# Editing a minibinder against a Meiothermus nuclease domain

The surface this binder covers consists of neighbouring helices, strands and loops on a PD-(D/E)XK nuclease domain-containing protein from Meiothermus.

Target sequence, possibly one domain of the protein: MPPKTGSGKTFENILATALKTSGYGFCRQVRVPGALAGRQHVLDFVVTQPKQVLISVKWQGTSGTTEEKIPFEVIRLSDLIRRGNITAFCQKDQITLSAQKAYIVLAGNGWSLKDWYVKGGLHEFLPGCSNIRILDFYDFMNMVNSRSI

Starting minibinder, 92 residues: QRRRRRRLSEEEEEEEDEILNELIETIMRLLKKHGVDAAIEYAREQIEELEEELENDEDNDALEDIIEILRMMLFMLQNPGTRRWLRELARQ

Structure prediction before any mutation:
């Protein structure tokens, strides 16, 4: 059962449609029970074909406090990539995560630090997380269209 | 003037979803039946009307969210590659 609908869900539906029409295989709402610090993490998307890619979509409309959560998401995704071979679940189906890169996709106009994130500002402080790329939603969608993710 | 975003109630979230879904469905129908220019014109008209409504209700976070999503859809309608994705969404 999907979570409550809202603006963030709409962006996820658009991305799902883009992935489908561009020919990617993927799962949504992928549960990882034993993620960072033994806690469950839910991935918005896992592309499974042609290659595994982890995707987190974050939406911020006019304002908010979610900008400070981006560094933690980078750490969580980096943990999954570093460990590799992690059990996860696409609905009832068990899958193995072995992705070597991940994207955090920033949607909406409320991100005051978007430019800094997209230009790799955070990664200067987290040098071991280079496999996690932060992108603007429109730029990411263009990459999906060109099949370059 | 700085404005603090408040948390929407469950009733406000349901109303926002219903309004947004109706607007999106209309845009998709127009795109499918009447072409891209009709869909763009409708999206622009709705954004303008909602922005006027927001001027009279500046604390309405739901209106701001709806306008933001409509602006995203307008951008996608104006781009041939992303327009294709909206057509596929409309076929569902």
């Amino acid at each position: 059962m999907p979570p409550k609908t809202g603006s963030g869900k709409t962006f996820e539906n658009i991305l799902a449609t883009a992935l489908k029409t561009s020919g990617y295989g993927f799962c949504r709402q992928v549960r990882v029970p034993g993620a960072l610090a033994g806690r469950q993490h839910v991935l918005d998307f896992v592309v499974t074909q042609p290659k595994q890619v982890l995707i987190s979509v974050k939406w911020q409309g006019t304002s908010g406090t979610t900008e400070e959560k981006i560094p933690f998401e980078v750490i969580r995704l980096s943990d999954l990539i570093r460990r590799g071979n992690i059990t996860a679940f696409c609905q009832k189906d068990q899958i193995t995560l072995s992705a070597q890169k991940a994207y955090i996709v920033l949607a909406g106009n409320g991100w005051s630090l978007k430019d800094w994130y997209v230009k790799g500002g955070l990664h200067e402080f987290l040098p071991g997380c280079s496999n996690i790329r932060i992108l603007d939603f429109y730029d990411f969608m263009n990459m999906v269209n060109s099949r370059s993710i | 003037q700085r404005r603090r975003r408040r948390r929407l109630s469950e009733e406000e979230e349901e109303e926002e979803d219903e309004i947004l879904n109706e607007l999106i469905e209309t845009i998709m129908r127009l795109l499918k039946k009447h072409g891209v220019d009709a869909a763009i014109e409708y999206a622009r008209e709705q954004i303008e009307e909602l922005e006027e409504e927001l001027e009279n209700d500046e604390d309405n976070d739901a209106l701001e969210d709806i306008i933001e999503i409509l602006r995203m859809m307008l951008f996608m309608l104006q781009n041939p590659g992303t327009r294709r994705w909206l057509r596929e969404l409309a076929r569902q």

Every structure and outcome here comes from computation, and no affinity has been measured. Each trial edits the reference, meaning the best design so far, beginning with the starting sequence. Residues belong to the binder unless marked as the target's.

Trial 1. D65N neutralises an aspartate in helix 3. Its original contacts are unknown because the starting design has no reliable placement on the target. Does predicted binding rise? Result: No, it stays about flat, and the edit is dropped. Asn65 rests against target Trp59, which apparently is not enough in this design.

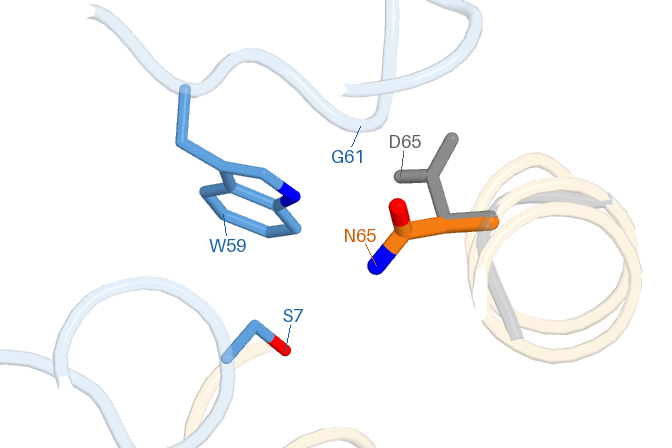
D65N near target Ser7, Trp59 and Gly61, with the old binder overlaid on the new pose, the old side chain gray, the new one orange and target residues blue. Dashes in these pictures mark polar contacts in a single prediction; the discussion ignores those that don't recur across predictions.

Trial 2. F75N replaces an aromatic residue of helix 3, with no known partner, by a small polar one. True or false: is predicted binding now weaker? Result: False; it is about the same, and the reference stays. The binder's position remains uncertain.

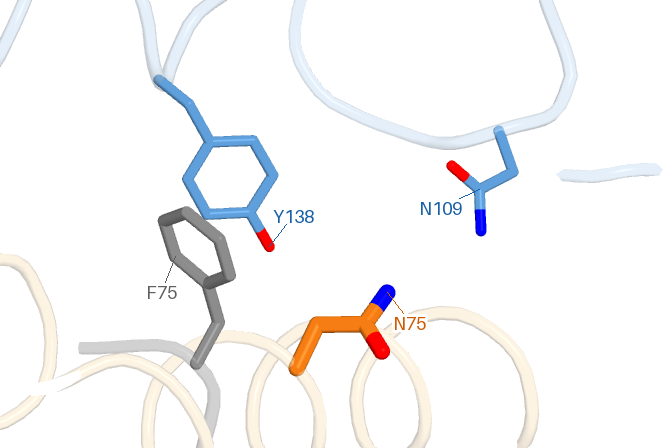
F75N beside target Asn109 and Tyr138.

Trial 3. E68R reverses a charge and F75M removes a ring in helix 3, while E88D shortens an acid in helix 4. None of these sites has established contacts. Might this variant bind more poorly? Result: Yes, poorer binding is expected, and the edits are discarded. Neither design docks reliably, so contacts cannot explain the loss.

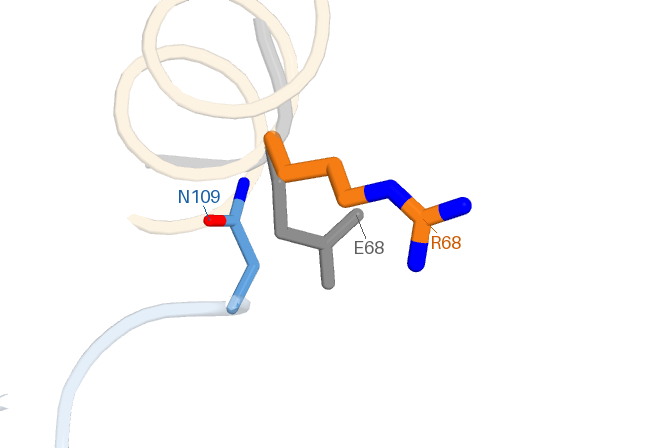
E68R near target Asn109, with the old binder overlaid on the new pose.

Trial 4. E13D shortens an acid in helix 1, while D65H and M72L put an imidazole and a branched side chain into helix 3. The old residues' partners are unknown. Does predicted binding rise? Result: No, it falls, and the reference stands. There is still no dependable model to suggest why.

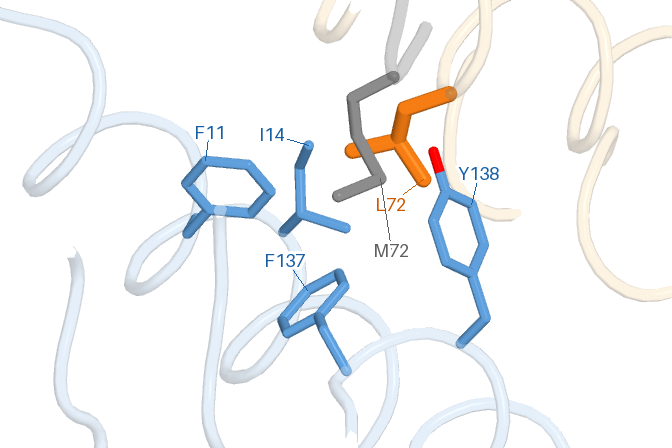
M72L among target Phe11, Ile14, Phe137 and Tyr138.

Trial 5. R5K keeps a positive charge in the opening loop, and E64K reverses a charge in helix 3, both at sites without known contacts. True or false: does the binder lose predicted affinity? Result: False; it should bind about as well. Its placement stays unresolved, and neither edit is kept.

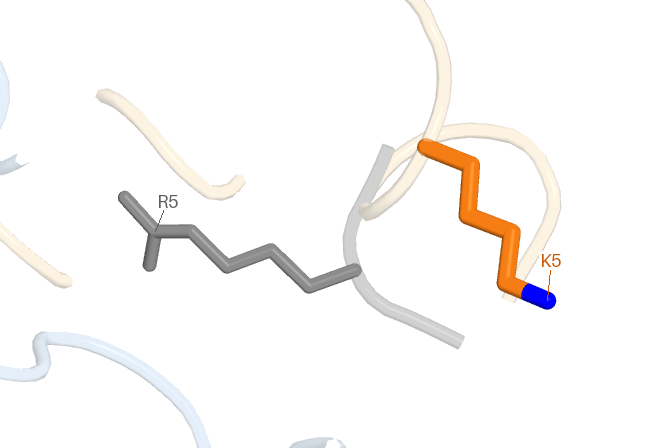
R5K, with the old binder overlaid on the new pose and no target residue close enough to draw.

Trial 6. R84L trades a helix 4 arginine with no established partner for a hydrophobic leucine. Might binding be poorer? Result: No; it should be similar, so the starting design remains the reference. The variant also lacks a clear binding position.

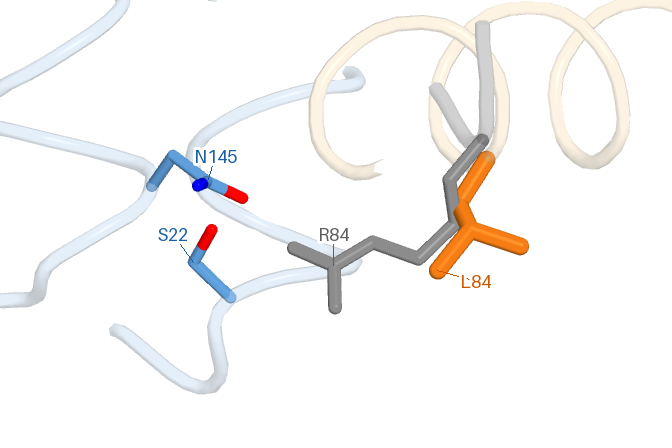
R84L near target Ser22 and Asn145.

Trial 7. R4D reverses a loop charge, I19L reshapes a helix 1 side chain, and W85V removes a bulky ring from helix 4. Their earlier contacts are unknown. Does predicted binding rise? Result: Yes, it rises, and all three edits enter the reference. The binder now has a defined position, with Val85 against target Thr17, Ala18 and Met141, while Asp4 and Leu19 make no lasting target contact. Valine may fit these helices where tryptophan is too large, although the trial does not isolate that edit.

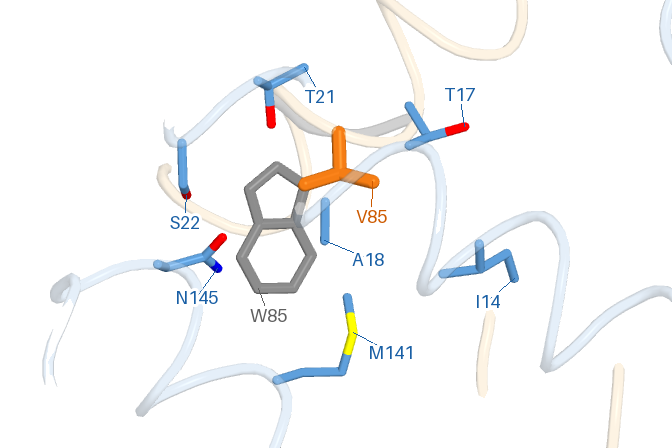
W85V among target Ile14, Thr17, Ala18, Thr21, Ser22, Met141 and Asn145.

Trial 8. E88H and Q92T alter helix 4. Glu88 lies against target Thr17 and Thr21 and forms a salt bridge with target Lys20, while Gln92 grazes target Thr17 and Lys20. True or false: does predicted binding fall short of the reference? Result: True, it is weaker, and the edits are dropped. His88 keeps the threonine contacts without the salt bridge, Thr92 has no stable partner, and the binder shifts. Losing the charge pair is a plausible cause.

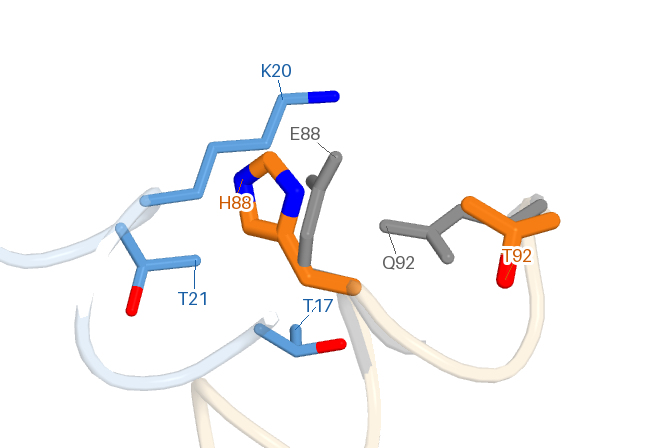
E88H and Q92T opposite target Thr17, Lys20 and Thr21.

Trial 9. R71A and F75Y alter helix 3, where Arg71 brushes target Tyr138 and Phe75 leans on it. L89V shortens a helix 4 residue that touches target Thr17. Might this variant bind more poorly? Result: Yes, far poorer binding is expected, and it is set aside. The binder no longer docks reliably. Reduced packing or a poorly accommodated hydroxyl could be responsible, but the edits cannot be separated.

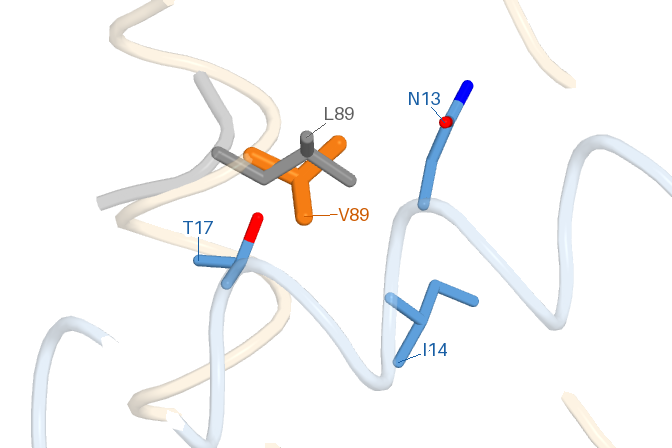
L89V beside target Asn13, Ile14 and Thr17.

Trial 10. D61N, D65M and E88Q each remove a negative charge. In helix 3, Asp61 touches target Thr62 and Ser63, while Asp65 meets target Trp59 and Gly61 and hydrogen-bonds to the backbone of target Thr62. Glu88 pairs with target Lys20. Does predicted binding rise? Result: No, it falls, and the reference is unchanged. The placement becomes uncertain, perhaps because polar contacts weaken on helices 3 and 4 together.

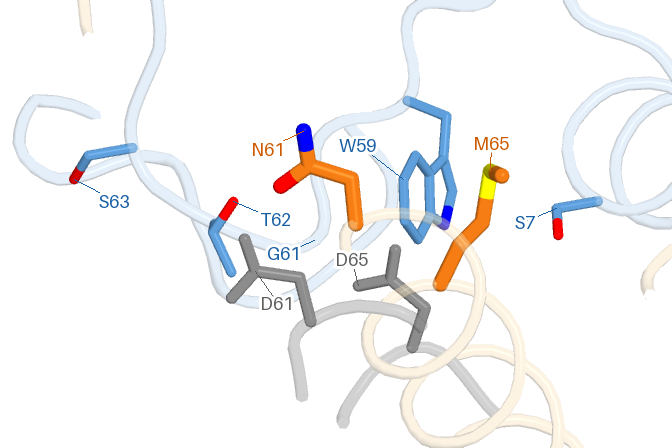
D65M and D61N near target Ser7, Trp59, Gly61, Thr62 and Ser63.

Trial 11. I24H and E25F add rings to helix 1, where Ile24 skims target Thr10 and Glu25 has no lasting target contact. E64T shortens a residue that touches and hydrogen-bonds to target Thr62. True or false: is predicted binding weaker? Result: True, far weaker, and none of the edits is kept. No clear docking position survives. The lost hydrogen bond might contribute, as might a disturbance of the binder's own fold.

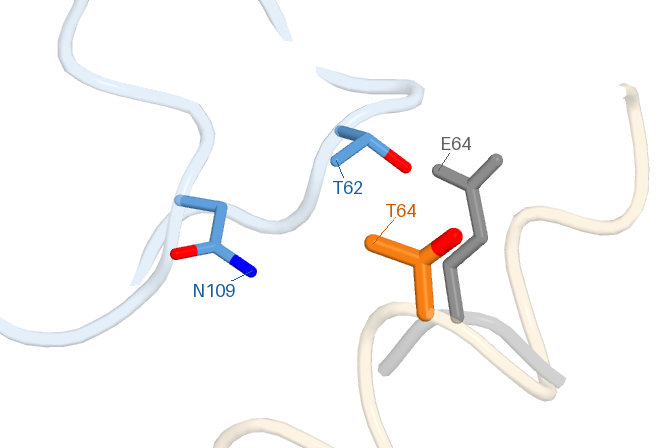
E64T near target Thr62 and Asn109.

Trial 12. R3P puts proline in the opening loop, replacing an arginine with no regular target contact. Might binding be poorer? Result: No; it should be similar, and the reference stays. Pro3 also makes no lasting contact, which probably explains the tolerance.

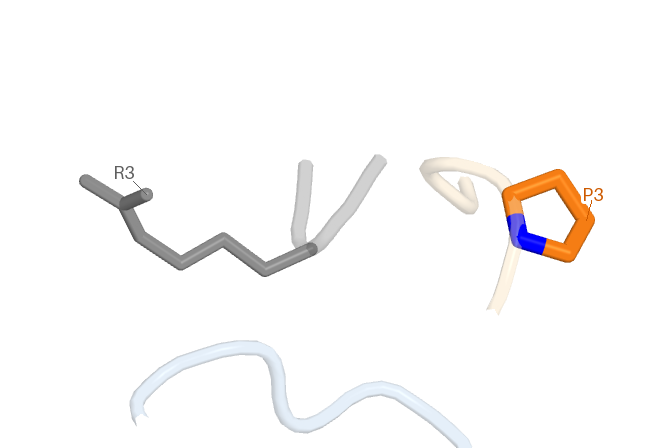
R3P, with the old binder overlaid on the new pose and no target residue within drawing range.

Trial 13. D17V replaces a helix 1 acid that grazes target Thr5 and Gly6. E53M replaces a helix 2 acid with no stable target partner. Does predicted binding rise? Result: Yes, it rises, and both edits are carried forward. Val17 only brushes target Thr5, and Met53 stays out of the interface, so the contacts do not explain the gain.

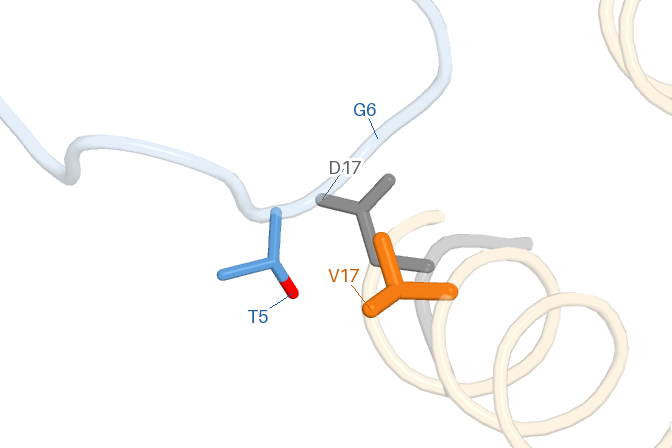
D17V beside target Thr5 and Gly6.

Trial 14. M72L, R84Y and V85G come together. Met72 nestles among target Phe11, Ala107, Phe137 and Tyr138; Arg84 lightly touches target Thr21, Ser22 and Asn145; and Val85 sits against target Thr17, Ala18 and Met141. True or false: does the binder lose predicted affinity? Result: True, by a large margin, and the edits are discarded. The variant has no dependable placement. Glycine removes a packing side chain and tends to destabilise helices, while leucine may fit less well than flexible methionine.

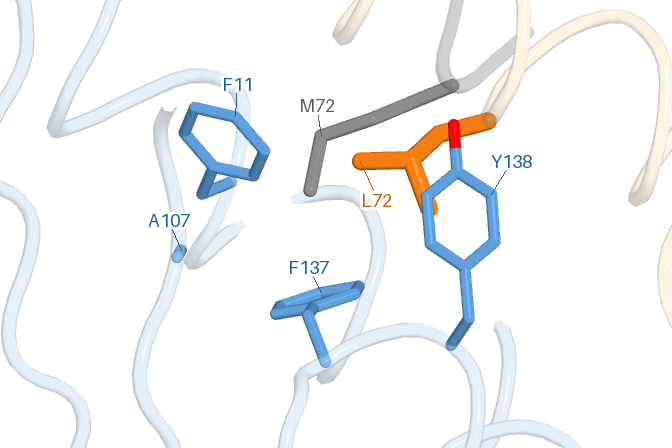
M72L among target Phe11, Ala107, Phe137 and Tyr138.

Trial 15. D65N returns, now in a reference where Asp65 touches target Trp59 and Gly61 and hydrogen-bonds to the backbone of target Thr62. Might this variant bind more poorly? Result: No; it is expected to bind far better and becomes the reference. Asn65 keeps the packing but bonds to the backbone of target Gly61 instead. Glu68 gains a salt bridge with target Lys114, Leu20 meets target Ser7, and Glu64 takes over from Glu68 in packing against target Asn109. Glu64 loses its hydrogen bond to target Thr62, and Met72 leaves target Tyr138. An amide can donate a hydrogen bond where a carboxylate cannot, which may seat helix 3 better against this loop. The flat outcome of trial 1 suggests that the benefit depends on edits adopted since.

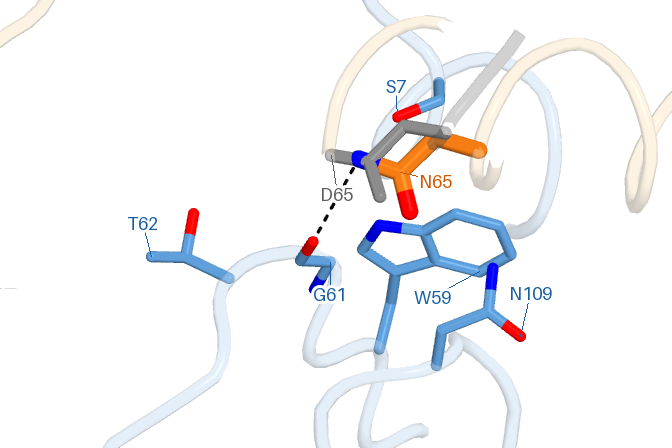
D65N among target Ser7, Trp59, Gly61, Thr62 and Asn109.

Trial 16. E68D shortens a glutamate that touches target Trp59 and Gly108, bonds to the backbone of target Gly108 and Asn109, and pairs with target Lys114. F75W enlarges the ring resting on target Tyr138. Does predicted binding rise? Result: No, it falls sharply, and the reference holds. Asp68 engages only target Asn109, Glu64 loses its hold on that residue, and Asn65 loses its hydrogen bond. Trp75 extends its contacts to target Met141 and Asn142, and Met72 gains target Ile14 and Tyr138. Aspartate seems too short to sustain the polar network, though the larger ring could also displace the helix.

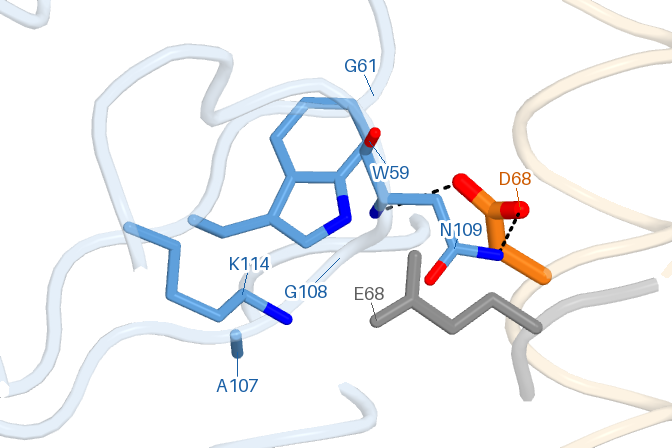
E68D among target Trp59, Gly61, Ala107, Gly108, Asn109 and Lys114.

Trial 17. M72F puts an aromatic ring where methionine lies against target Phe11 and Phe137. True or false: does predicted binding fall short of the reference? Result: True, far short, and the edit is dropped. Phe72 keeps both partners and adds target Tyr138, but Val17 loses target Lys4, and Glu64 loses its packing and backbone hydrogen bond with target Asn109. The rigid ring probably nudges the binder away from contacts elsewhere.

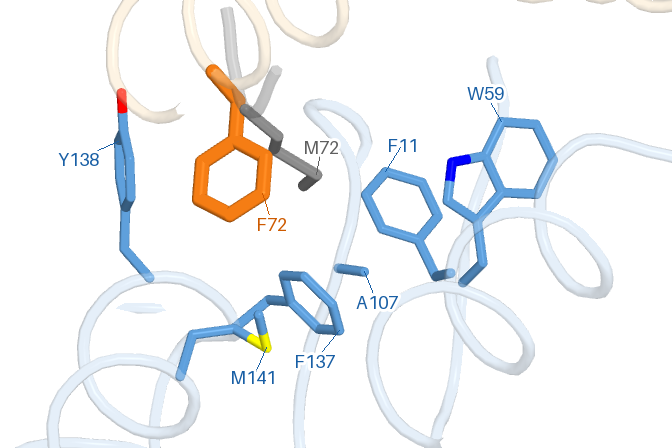
M72F among target Phe11, Trp59, Ala107, Phe137, Tyr138 and Met141.

Trial 18. D4L replaces a loop acid that just reaches target Ser63, and V85Y enlarges the residue seated on target Thr17 and Ala18. Might binding be poorer? Result: Yes, much poorer binding is expected, and neither edit is kept. Leu4 has no lasting contact. Tyr85 touches target Ala18, Thr21, Met141 and Asn145, with hydrogen bonds to target Ser22 and the backbone of target Asn145. Glu68, Met72 and Arg84 also gain contacts, but Leu20 loses target Ser7 and Glu64 loses target Asn109. Bulk at position 85 may unseat the binder, although a contribution from D4L cannot be excluded.

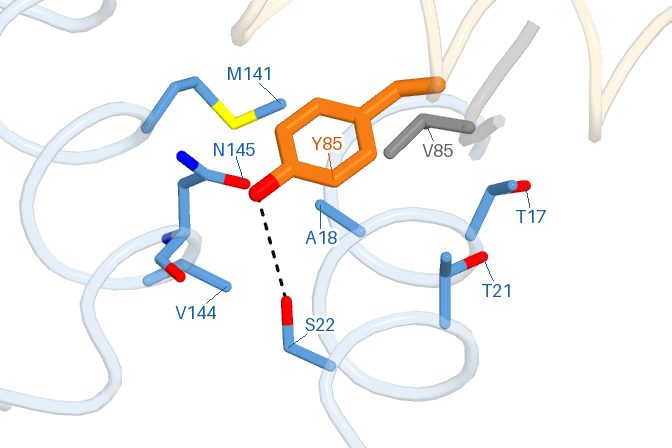
V85Y among target Thr17, Ala18, Thr21, Ser22, Met141, Val144 and Asn145.

The best design overall comes from trial 15 and carries R4D, D17V, I19L, E53M, D65N and W85V. Its interface is modelled with confidence, and its predicted binding is far better than that of the start.

Final sequence: QRRDRRRLSEEEEEEEVELLNELIETIMRLLKKHGVDAAIEYAREQIEELEEMLENDEDNDALENIIEILRMMLFMLQNPGTRRVLRELARQ

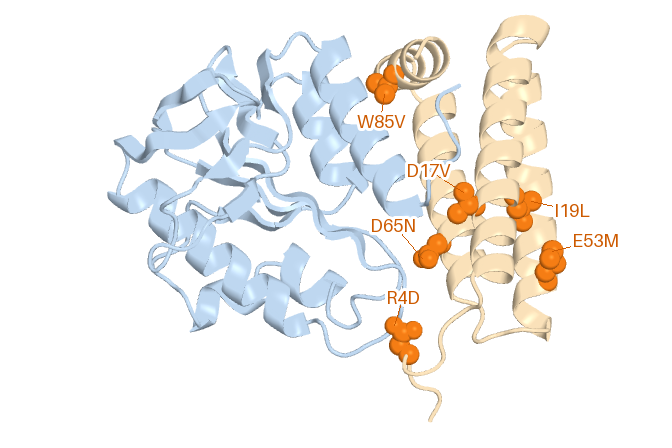
The final complex, with the target pale blue, the binder pale orange and side chains that differ from the start as orange spheres.

What does this target want from a binder? Along helix 3, the predictions favor polar side chains that can reach the backbone of the target's loops. The clearest preference, once the binder is well placed, is a neutral amide at position 65 beside target Trp59 and Gly61. A long acid appears to suit position 68, reaching target Gly108, Asn109 and Lys114, with Asp61 and Glu64 touching the loops nearby. Further along the helix, the interface turns hydrophobic. Flexible Met72 meets target Phe11 and Phe137, Phe75 covers target Tyr138, and the untested Ile69 and Met76 add packing.

On helix 4, the predictions favor a compact hydrophobic residue at position 85 against target Thr17 and Ala18, and glutamate at 88 opposite target Lys20, with Leu89 alongside. These preferences are less certain because they come from combined edits. Helix 1 holds the target's N-terminal stretch through Val17, Glu18, Leu20 and Asn21, including a salt bridge from Glu18 to target Lys4.

The predictions argue against phenylalanine at binder position 72 and, more tentatively, against leucine there, glycine or large rings at 85, and shortening or removing the acids at 68 and 88. A larger side chain can add local contacts and still lower predicted binding, so each edit is best judged across the whole interface.